Edits to an antibody Fv modelled on a bacterial sulfotransferase

The target was an aryl-sulfate sulfotransferase from Pseudomonadota, and the sequence used may be only one domain of it. The binder was an antibody Fv, with its heavy chain called HC and its light chain LC. The structures and the binding outcomes described here all came from computation; nothing was measured at the bench. Residues are numbered sequentially along each chain, not by an antibody scheme.

Target sequence: MCEYFVKADPIQYEQRTRTVRIRGALTSIRLENMAWDILAEMAEEENCTTNHLIGKFHDEILAHRGEVPNFASFLRVTCMRYLRRKLIAAERAVPNAQPLASEARPPRIAAVGGRS

Starting design: VH: DVQLQESGPSLVKPSQTLSLTCSVTGDSITDDAWSWIRKFPGNRLEYMGYVDSDDEAYYNPSLKSRISITRDTSKNQYYLDLNSVTTEDTATYYCANLVKDYWGQGTLVTVSA VL: DIVLTQSPATLSVTPGNSVSLSCRASQSVGNRLHWYQQKSHESPRLLIKYATTLESGIPSRFSGSGSGTDFTLSINSVETEDFGMYFCQQGHSFPFTFGGGTKLEIK

Backbone model:
């Protein structure tokens, strides 16, 4: 098990900075390449661009909580939550599979956090 | 070292399309916002617009539908097309990345009959 | 569009003296106000970002202050290489805009 994980392609966890316009201003965001790939997948599901998706997340967190601390960390965690939701959905698609433990209500792309 | 270099005609006739290329070396254009900025005679600067990492472009409303900014990541270049130029479009044109403070040397484009 | 008004238009100074350049925004830009220097026949060069943050490689005699609508660029003990044009630029709202500039010249 440890050998499988330590042999991961280093490009997956190499960090990459992208410039995104958030609330009118150009902002640099640094995330791992794997996180960028997952955000792009999420954006495709929502029929928007990656940069639009990120802007939507930021606007909705700000509206919901009044502030956006540590936005890069929010984006990383959101990628993990998205993958968990997909795994649960895939398990329900297999006959007689037991679903994984899931969040009570997956948020739409526009809302994140809330209850635990 | 990152370098931006504008290229294109220095003289354009009224009603024609002004087309410029920005060639970028030393960094990839894929992940950033890449801008065109012009300086008029008299030292007035105008932000014309940019193209982002999703190939979406955003334009100064003062230029409306006359402007197009595009990119080609395989050539590491991005482009300006400004349609229906008049003498008021005479300026020094810069390609730039404002976040990283990258600027080309600027190219003077004169619009004259 | 957000209009940035720079004053004075021209500032004459003897090297060694200190100066302050003003930029006033027509509406709040928070801290998203940046200062550029442009010397003759050169491209603009970023000096101060986010109103107060000195860009890497810029001499510490440059400093910025202000927030919202009123901003100041200060140059402590002006040197001969500091003469040229200075522009403020707002990155708060698209379209981004520049001030009209202040020419710093030798007295």
């Amino acid at each position: 098990m440890c050998e499988y994980f330590v042999k991961a392609d280093p490009i997956q966890y190499e960090q990459r900075t992208r410039t995104v316009r958030i609330r009118g201003a150009l902002t640099s965001i640094r995330l791992e390449n794997m996180a960028w790939d997952i955000l792009a997948e999420m954006a495709e599901e929502e029929n928007c661009t990656t940069n639009h998706l990120i802007g939507k997340f930021h606007d909705e967190i700000l509206a919901h909580r009044g502030e956006v601390p540590n936005f890069a960390s929010f984006l990383r965690v959101t990628c993990m939550r998205y993958l968990r939701r997909k795994l649960i959905a895939a398990e329900r698609a297999v006959p007689n599979a037991q679903p994984l433990a899931s969040e009570a209500r997956p948020p739409r792309i526009a809302a994140v956090g809330g209850r635990s | 070292d990152v370098q931006l270099q504008e290229s294109g005609p220095s003289l354009v006739k009224p009603s024609q399309t002004l087309s410029l290329t920005c060639s970028v070396t030393g960094d990839s254009i894929t992940d950033d916002a890449w801008s065109w900025i012009r300086k008029f005679p008299g030292n007035r600067l105008e932000y014309m617009g940019y193209v982002d990492s999703d190939d979406e472009a955003y334009y100064n409303p003062s230029l409306k539908s006359r402007i197009s900014i595009t990119r080609d990541t395989s050539k590491n270049q991005y482009y300006l097309d400004l349609n229906s130029v008049t003498t008021e479009d005479t300026a020094t044109y810069y390609c730039a990345n404002l976040v990283k403070d990258y600027w080309g040397q600027g190219t003077l484009v004169t619009v004259s009959a | 569009d957000i209009v940035l008004t720079q004053s004075p238009a021209t500032l004459s100074v003897t090297p060694g003296n200190s100066v302050s350049l003003s930029c006033r925004a027509s509406q709040s830009v928070g801290n998203r106000l940046h200062w550029y220097q442009q010397k003759s026949h050169e491209s603009p060069r970023l000096l101060i970002k986010y109103a107060t943050t000195l860009e890497s490689g810029i001499p510490s005699r440059f400093s910025g202050s202000g927030s919202g609508t009123d901003f100041t660029l200060s140059i402590n003990s002006v040197e001969t290489e500091d003469f040229g044009m200075y522009f403020c630029q707002q990155g708060h709202s698209f379209p981004f805009t520049f001030g009209g500039g202040t020419k710093l010249e030798i007295k």

In the starting model, the Fv sat over a target strand running from Arg16 to Arg21, the turn at Arg23 and Gly24, the strand from Ala25 to Ser28, and a nearby patch at Thr49, Thr50 and Asn51. The site was rich in arginine, with a greasy spot at Leu26. The heavy chain supplied acids: HC Asp31 formed a salt bridge with target Arg16, and HC Asp54 formed one with target Arg18. HC Ala33, HC Tyr50, HC Val99 and LC Phe96 gathered around target Leu26, while LC Phe94 lay against target Arg21 and LC Arg32 against target Ala25. This design was the first reference, and each variant was compared with the best design so far.

The first variant combined HC p.Asp54Trp with LC p.Phe94Leu. In the reference, HC Asp54 paired with target Arg18, packed against Thr49 and Asn51, and hydrogen-bonded to the Asn51 side chain and to the backbone of Thr50 and Asn51. LC Phe94 packed on target Arg21. The variant was predicted to bind far worse, so the reference stayed. Neither new residue was placed reliably by the model. Tryptophan has no charge to offer Arg18, which probably hurt, but the two edits cannot be separated.

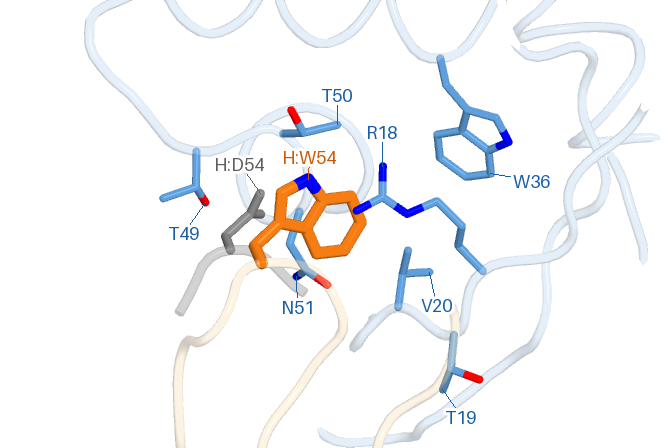
HC p.Asp54Trp in close-up, with the old side chain in gray, the new one in orange and target residues, including Arg18, Thr49, Thr50 and Asn51, in blue. Only one of the repeated predictions is pictured each time, with dashes for its possible hydrogen bonds; the text counts only contacts that most of the models share.

Another variant paired HC p.Asp54Arg with LC p.Phe96Leu. HC Asp54 had the contacts just described, and LC Phe96 packed on target Leu26. Predicted binding was again far worse than the reference, which was kept. The model gave no dependable placement for either residue. An arginine at HC 54 would bring positive charge towards target Arg18, a likely source of repulsion, though the LC edit may have contributed.

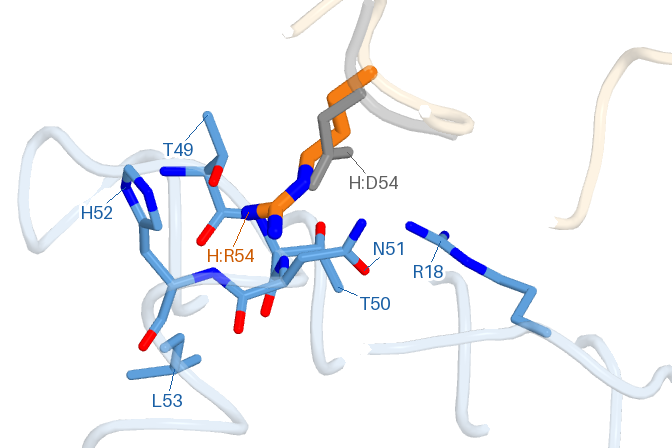
HC p.Asp54Arg laid onto the earlier design's pose, near target Arg18, Thr49, Thr50 and Asn51.

HC p.Glu56Tyr was then tried alone. HC Glu56 packed on target Thr49 and hydrogen-bonded to target His52. This variant was expected to bind worse than the reference, which did not change. HC Tyr56 held no lasting contact with the target, and neighboring HC Tyr58 gave up its own hydrogen bond to His52 and packed on Arg21 instead. The larger aromatic side chain may simply have fitted poorly beside Thr49.

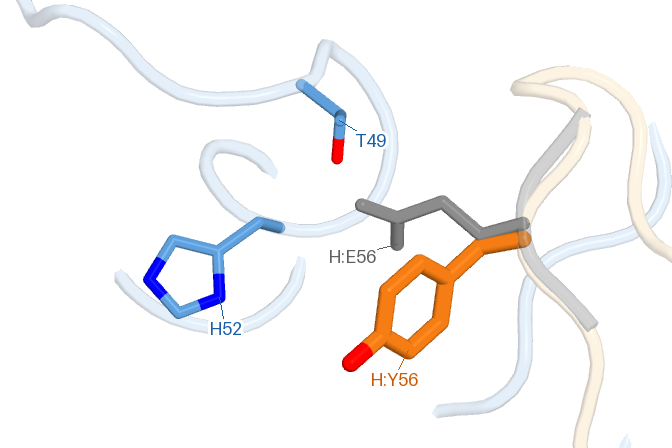
HC p.Glu56Tyr, shown with target Thr49 and His52.

On the light chain, LC p.His92Tyr changed a residue at the edge of the interface, where LC His92 made only marginal contact with target Arg23, Gly24 and Ala25. The variant was predicted to bind worse, and the reference was retained. LC Tyr92 had the same marginal contacts, so they do not explain the drop.

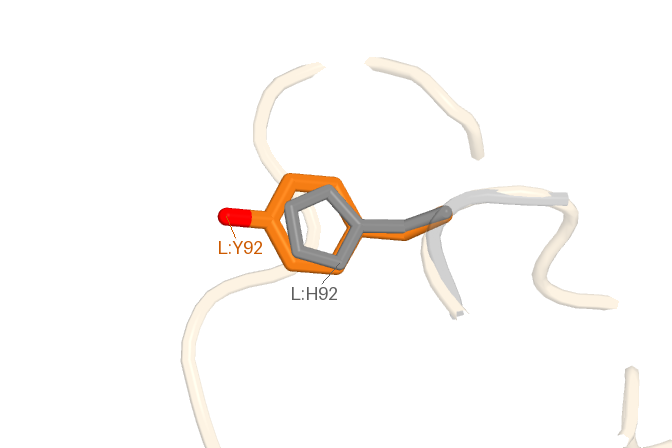
LC p.His92Tyr, with no target residue close enough to be drawn.

The following variant joined HC p.Asp32Thr to LC p.Gly91Phe. HC Asp32 hydrogen-bonded to target Thr19, while LC Gly91 lay at the fringe of Gly24, Ala25 and Leu26. Predicted binding fell far below that of the reference, which carried on unchanged. Neither replacement had a credible position in the model. Phenylalanine is far bulkier than glycine and may have crowded the light-chain side, but the pair leaves the blame unassigned.

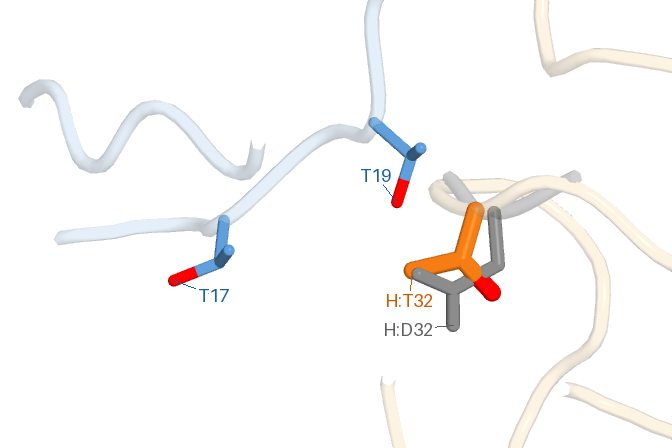
HC p.Asp32Thr, shown with target Thr17 and Thr19.

HC p.Asp31Pro came next. HC Asp31 packed on target Arg16 and Arg18, formed a salt bridge with Arg16, and shared a backbone-to-backbone hydrogen bond with Thr19. The computed result was far worse binding, and the reference stood. The model could not place HC Pro31 with confidence. Proline is uncharged and cannot replace the salt bridge, which is a probable part of the loss.

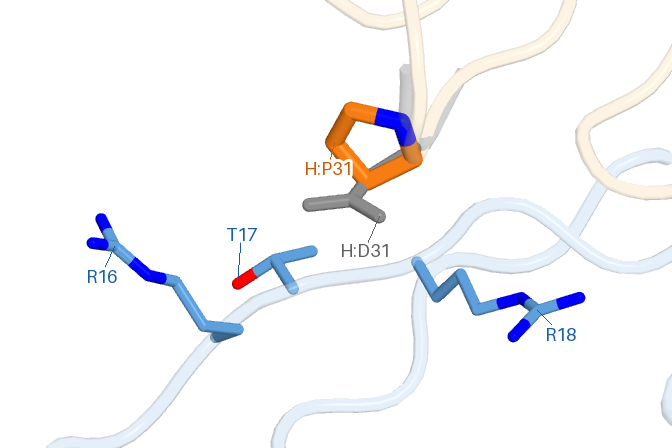
HC p.Asp31Pro, shown with target Arg16, Thr17 and Arg18.

HC p.Glu56Gln returned to the residue that packed on target Thr49 and hydrogen-bonded to His52. This variant was predicted to bind about as well as the reference, and it was not carried forward. HC Gln56 still packed on Thr49, but the hydrogen bonds to His52 from both HC 56 and HC Tyr58 disappeared. Glutamine is close to glutamate in size, which may be why the packing survived; the negative charge seemed to matter little here.

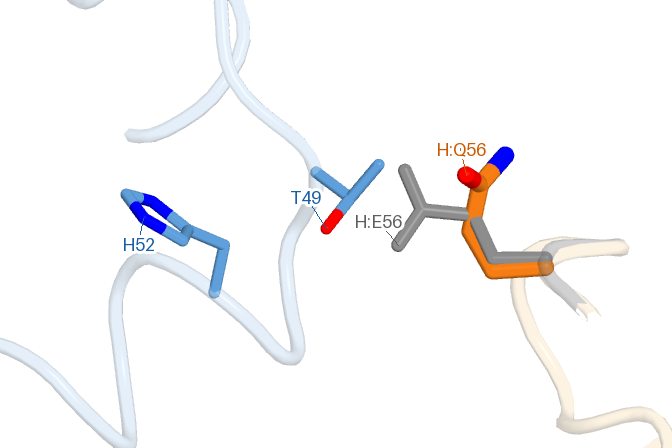
HC p.Glu56Gln, shown with target Thr49 and His52.

HC p.Asp54Glu lengthened the acid that paired with target Arg18 and bonded to the Thr50 and Asn51 region. Predicted binding was essentially level with the reference, which remained in place. HC Glu54 kept the salt bridge, the packing and the hydrogen bonds to backbone, and also reached the Thr50 side chain, while HC Glu56 lost its bond to His52. Keeping the negative charge opposite Arg18 probably explains why so little changed.

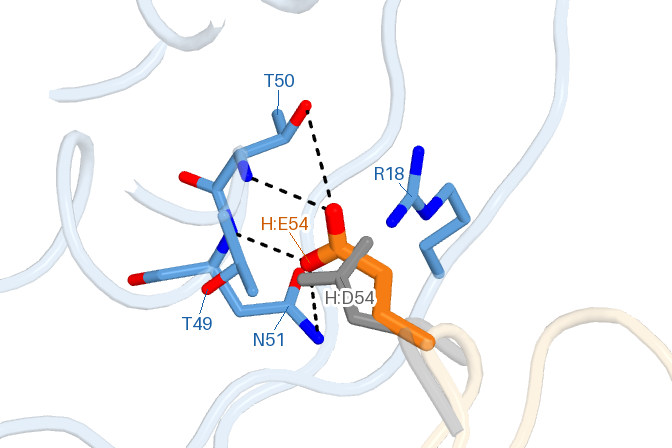
HC p.Asp54Glu, shown with target Arg18, Thr49, Thr50 and Asn51.

LC p.Phe96Tyr altered the ring that packed on target Leu26. The variant was predicted to bind better than the reference and replaced it, so LC Tyr96 was present in everything that followed. The new side chain still packed on Leu26, and it also touched Gly24 and hydrogen-bonded to that residue's backbone. Tyrosine keeps the aromatic ring and adds a polar group, a plausible reason for the gain.

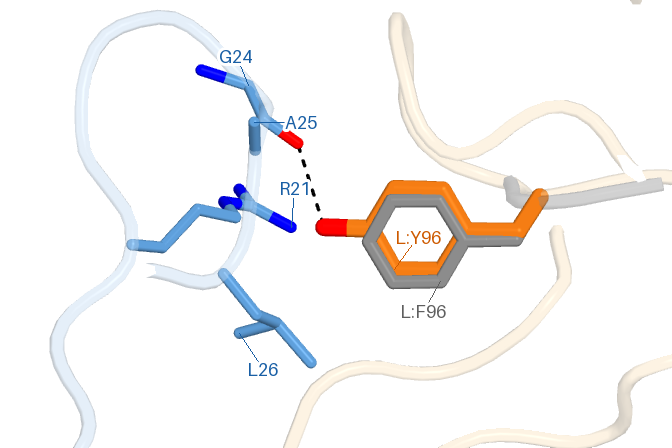
LC p.Phe96Tyr, shown with target Arg21, Gly24, Ala25 and Leu26.

HC p.Asp32Gly removed the side chain that hydrogen-bonded to target Thr19. This variant, too, was predicted to bind better, and it became the new reference, now with HC Gly32 and LC Tyr96. HC Gly32 came only marginally near Thr19. A contact was lost and none appeared, so the contacts leave the improvement unexplained.

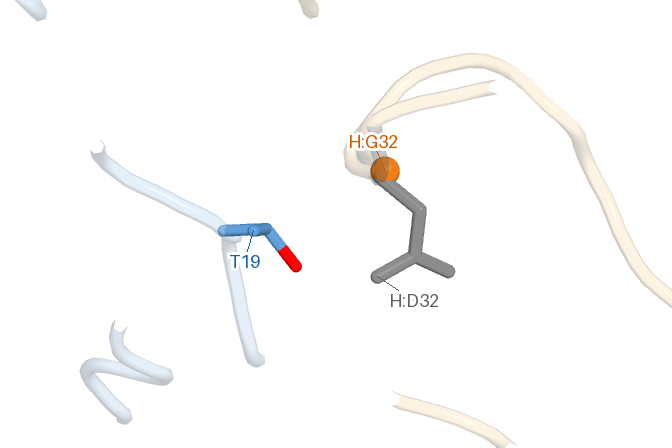
HC p.Asp32Gly, shown with target Thr19.

HC p.Tyr50Lys was made on that reference, in which HC Tyr50 hydrogen-bonded to target Arg21 and packed on Leu26. The variant was predicted to bind far worse and was dropped. HC Lys50 had no reliable position. A positive charge near Arg21 is likely to be unwelcome.

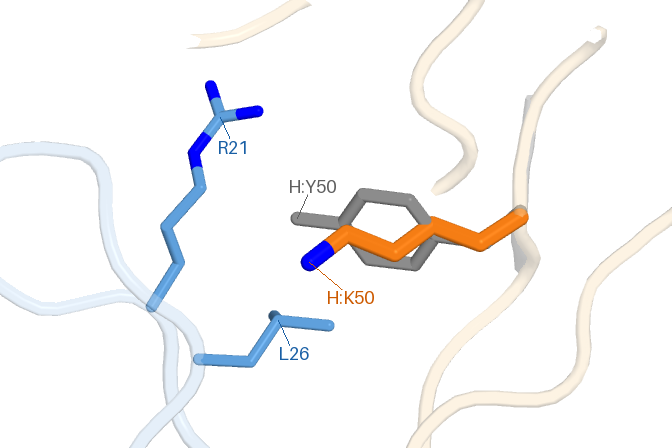
HC p.Tyr50Lys laid onto the earlier design's pose, near target Arg21 and Leu26.

HC p.Tyr50Trp changed the same residue, with the same contacts to target Arg21 and Leu26. Again the computed binding was far worse, and the reference held. The model was unsure where HC Trp50 belonged. Tryptophan is aromatic but larger than tyrosine, so it may not have fitted the space.

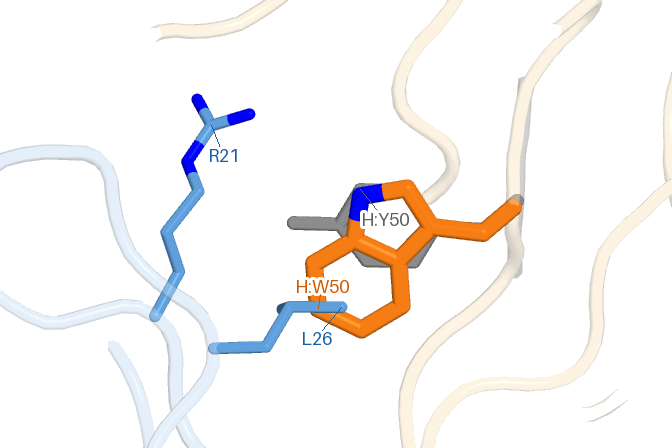
HC p.Tyr50Trp laid onto the earlier design's pose, near target Arg21 and Leu26.

HC p.Tyr50Phe kept the ring of HC Tyr50 but not its hydroxyl, at the position bonded to target Arg21 and packed on Leu26. Even this small edit was predicted to bind far worse, and the reference was unchanged. HC Phe50 still packed on Leu26 but lost the bond to Arg21. Elsewhere, HC Glu56 came away from Thr49 and LC Arg32 from Ala25. The missing polar group is the likeliest cause.

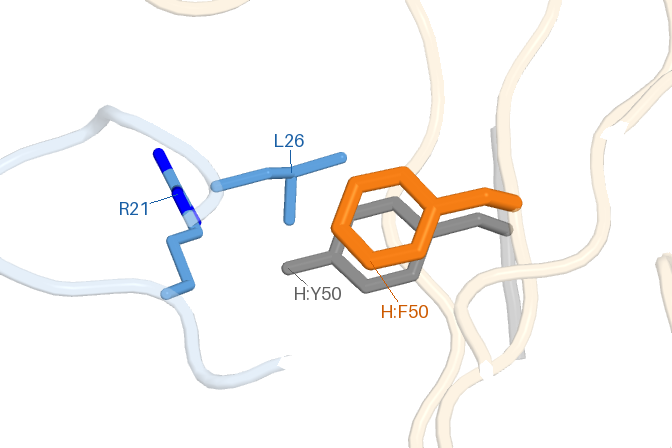
HC p.Tyr50Phe, shown with target Arg21 and Leu26.

A further variant combined HC p.Thr30Arg with HC p.Ser53Gly. HC Thr30 had no lasting contact with the target; HC Ser53 packed on target Arg18 and hydrogen-bonded to Arg18 and Asn51. The pair was predicted to bind better than the reference and was carried forward. HC Arg30 packed on Arg16 despite their like charges, and HC Gly53 kept only slight contact with Arg18 and Asn51. HC Asp31 gained a salt bridge with Arg18, while HC Asp54 lost a hydrogen bond to Asn51. The added salt bridge may have helped, but the gain cannot be assigned to either edit.

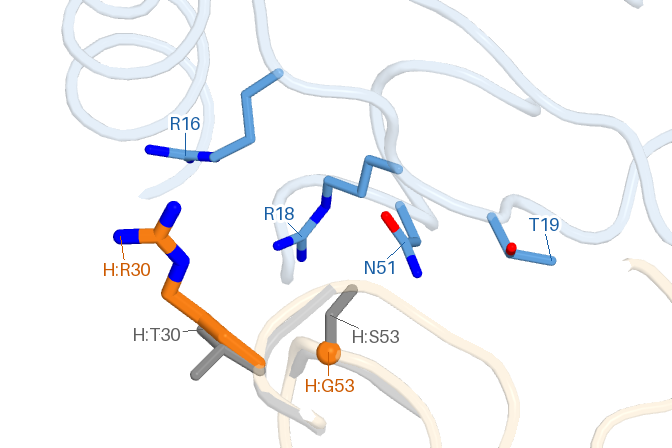
HC p.Thr30Arg and HC p.Ser53Gly, shown with target Arg16, Arg18, Thr19 and Asn51.

HC p.Asp54Leu was combined with LC p.Tyr96Leu. In the updated reference, HC Asp54 paired with target Arg18, packed on Thr49 and Asn51, and hydrogen-bonded to Thr49 and to the backbone of Thr50 and Asn51. LC Tyr96 packed on Leu26 and bonded to the backbone of Gly24. The variant was predicted to bind far worse and was set aside. Neither leucine had a trustworthy placement. Leucine can supply neither the charge nor the polar contacts, though the share owed to each edit is unknown.

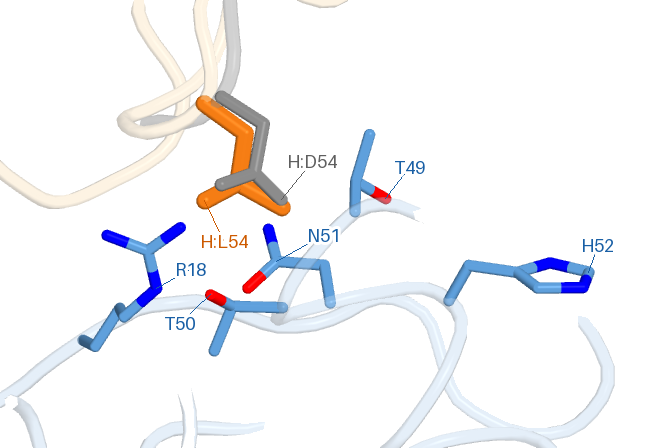
HC p.Asp54Leu laid onto the earlier design's pose, near target Arg18, Thr49, Thr50 and Asn51.

The best design overall therefore carried HC p.Thr30Arg, HC p.Asp32Gly, HC p.Ser53Gly and LC p.Phe96Tyr, and was predicted to bind far better than the starting design.

Final design: VH: DVQLQESGPSLVKPSQTLSLTCSVTGDSIRDGAWSWIRKFPGNRLEYMGYVDGDDEAYYNPSLKSRISITRDTSKNQYYLDLNSVTTEDTATYYCANLVKDYWGQGTLVTVSA VL: DIVLTQSPATLSVTPGNSVSLSCRASQSVGNRLHWYQQKSHESPRLLIKYATTLESGIPSRFSGSGSGTDFTLSINSVETEDFGMYFCQQGHSFPYTFGGGTKLEIK

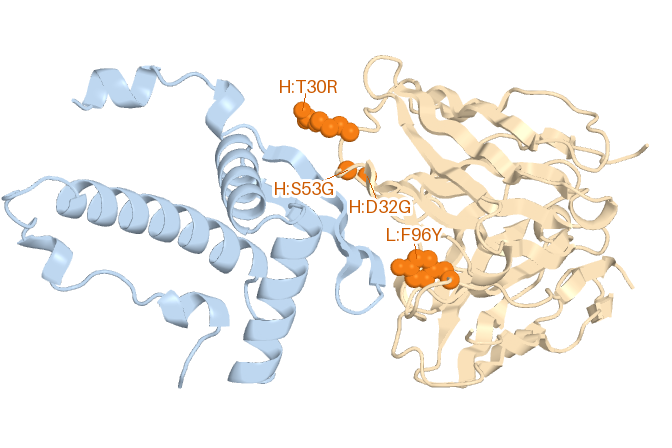
The whole final complex, with the target in pale blue, the binder in pale orange and the side chains that differ from the start as orange spheres.

For this target, the predictions favor acids facing the arginines. At HC 54, aspartate and glutamate did about equally well opposite Arg18, while tryptophan, arginine and leucine all accompanied large predicted losses, each alongside a light-chain edit. HC Asp31, which in the final model bridged Arg16 and Arg18, is best kept; proline there was costly. Around Leu26, the predictions favor aromatic rings with a polar group. HC Tyr50 tolerated neither lysine, tryptophan nor phenylalanine, although its bond to Arg21 was absent from the final model, so that bond may not be the whole story. LC 96 favored tyrosine over phenylalanine, and leucine was tried there only in losing pairs. HC 56 seems to need a side chain of modest size against Thr49, with glutamate or glutamine serving alike and tyrosine doing worse. Glycine was preferred to aspartate at HC 32 for reasons the contacts do not show, and LC His92 is better left alone. Arginine at HC 30 and glycine at HC 53 are supported only as a pair. The things to avoid are positive charge near Arg21 and, probably, near Arg18, and the loss of the acids that face the arginines.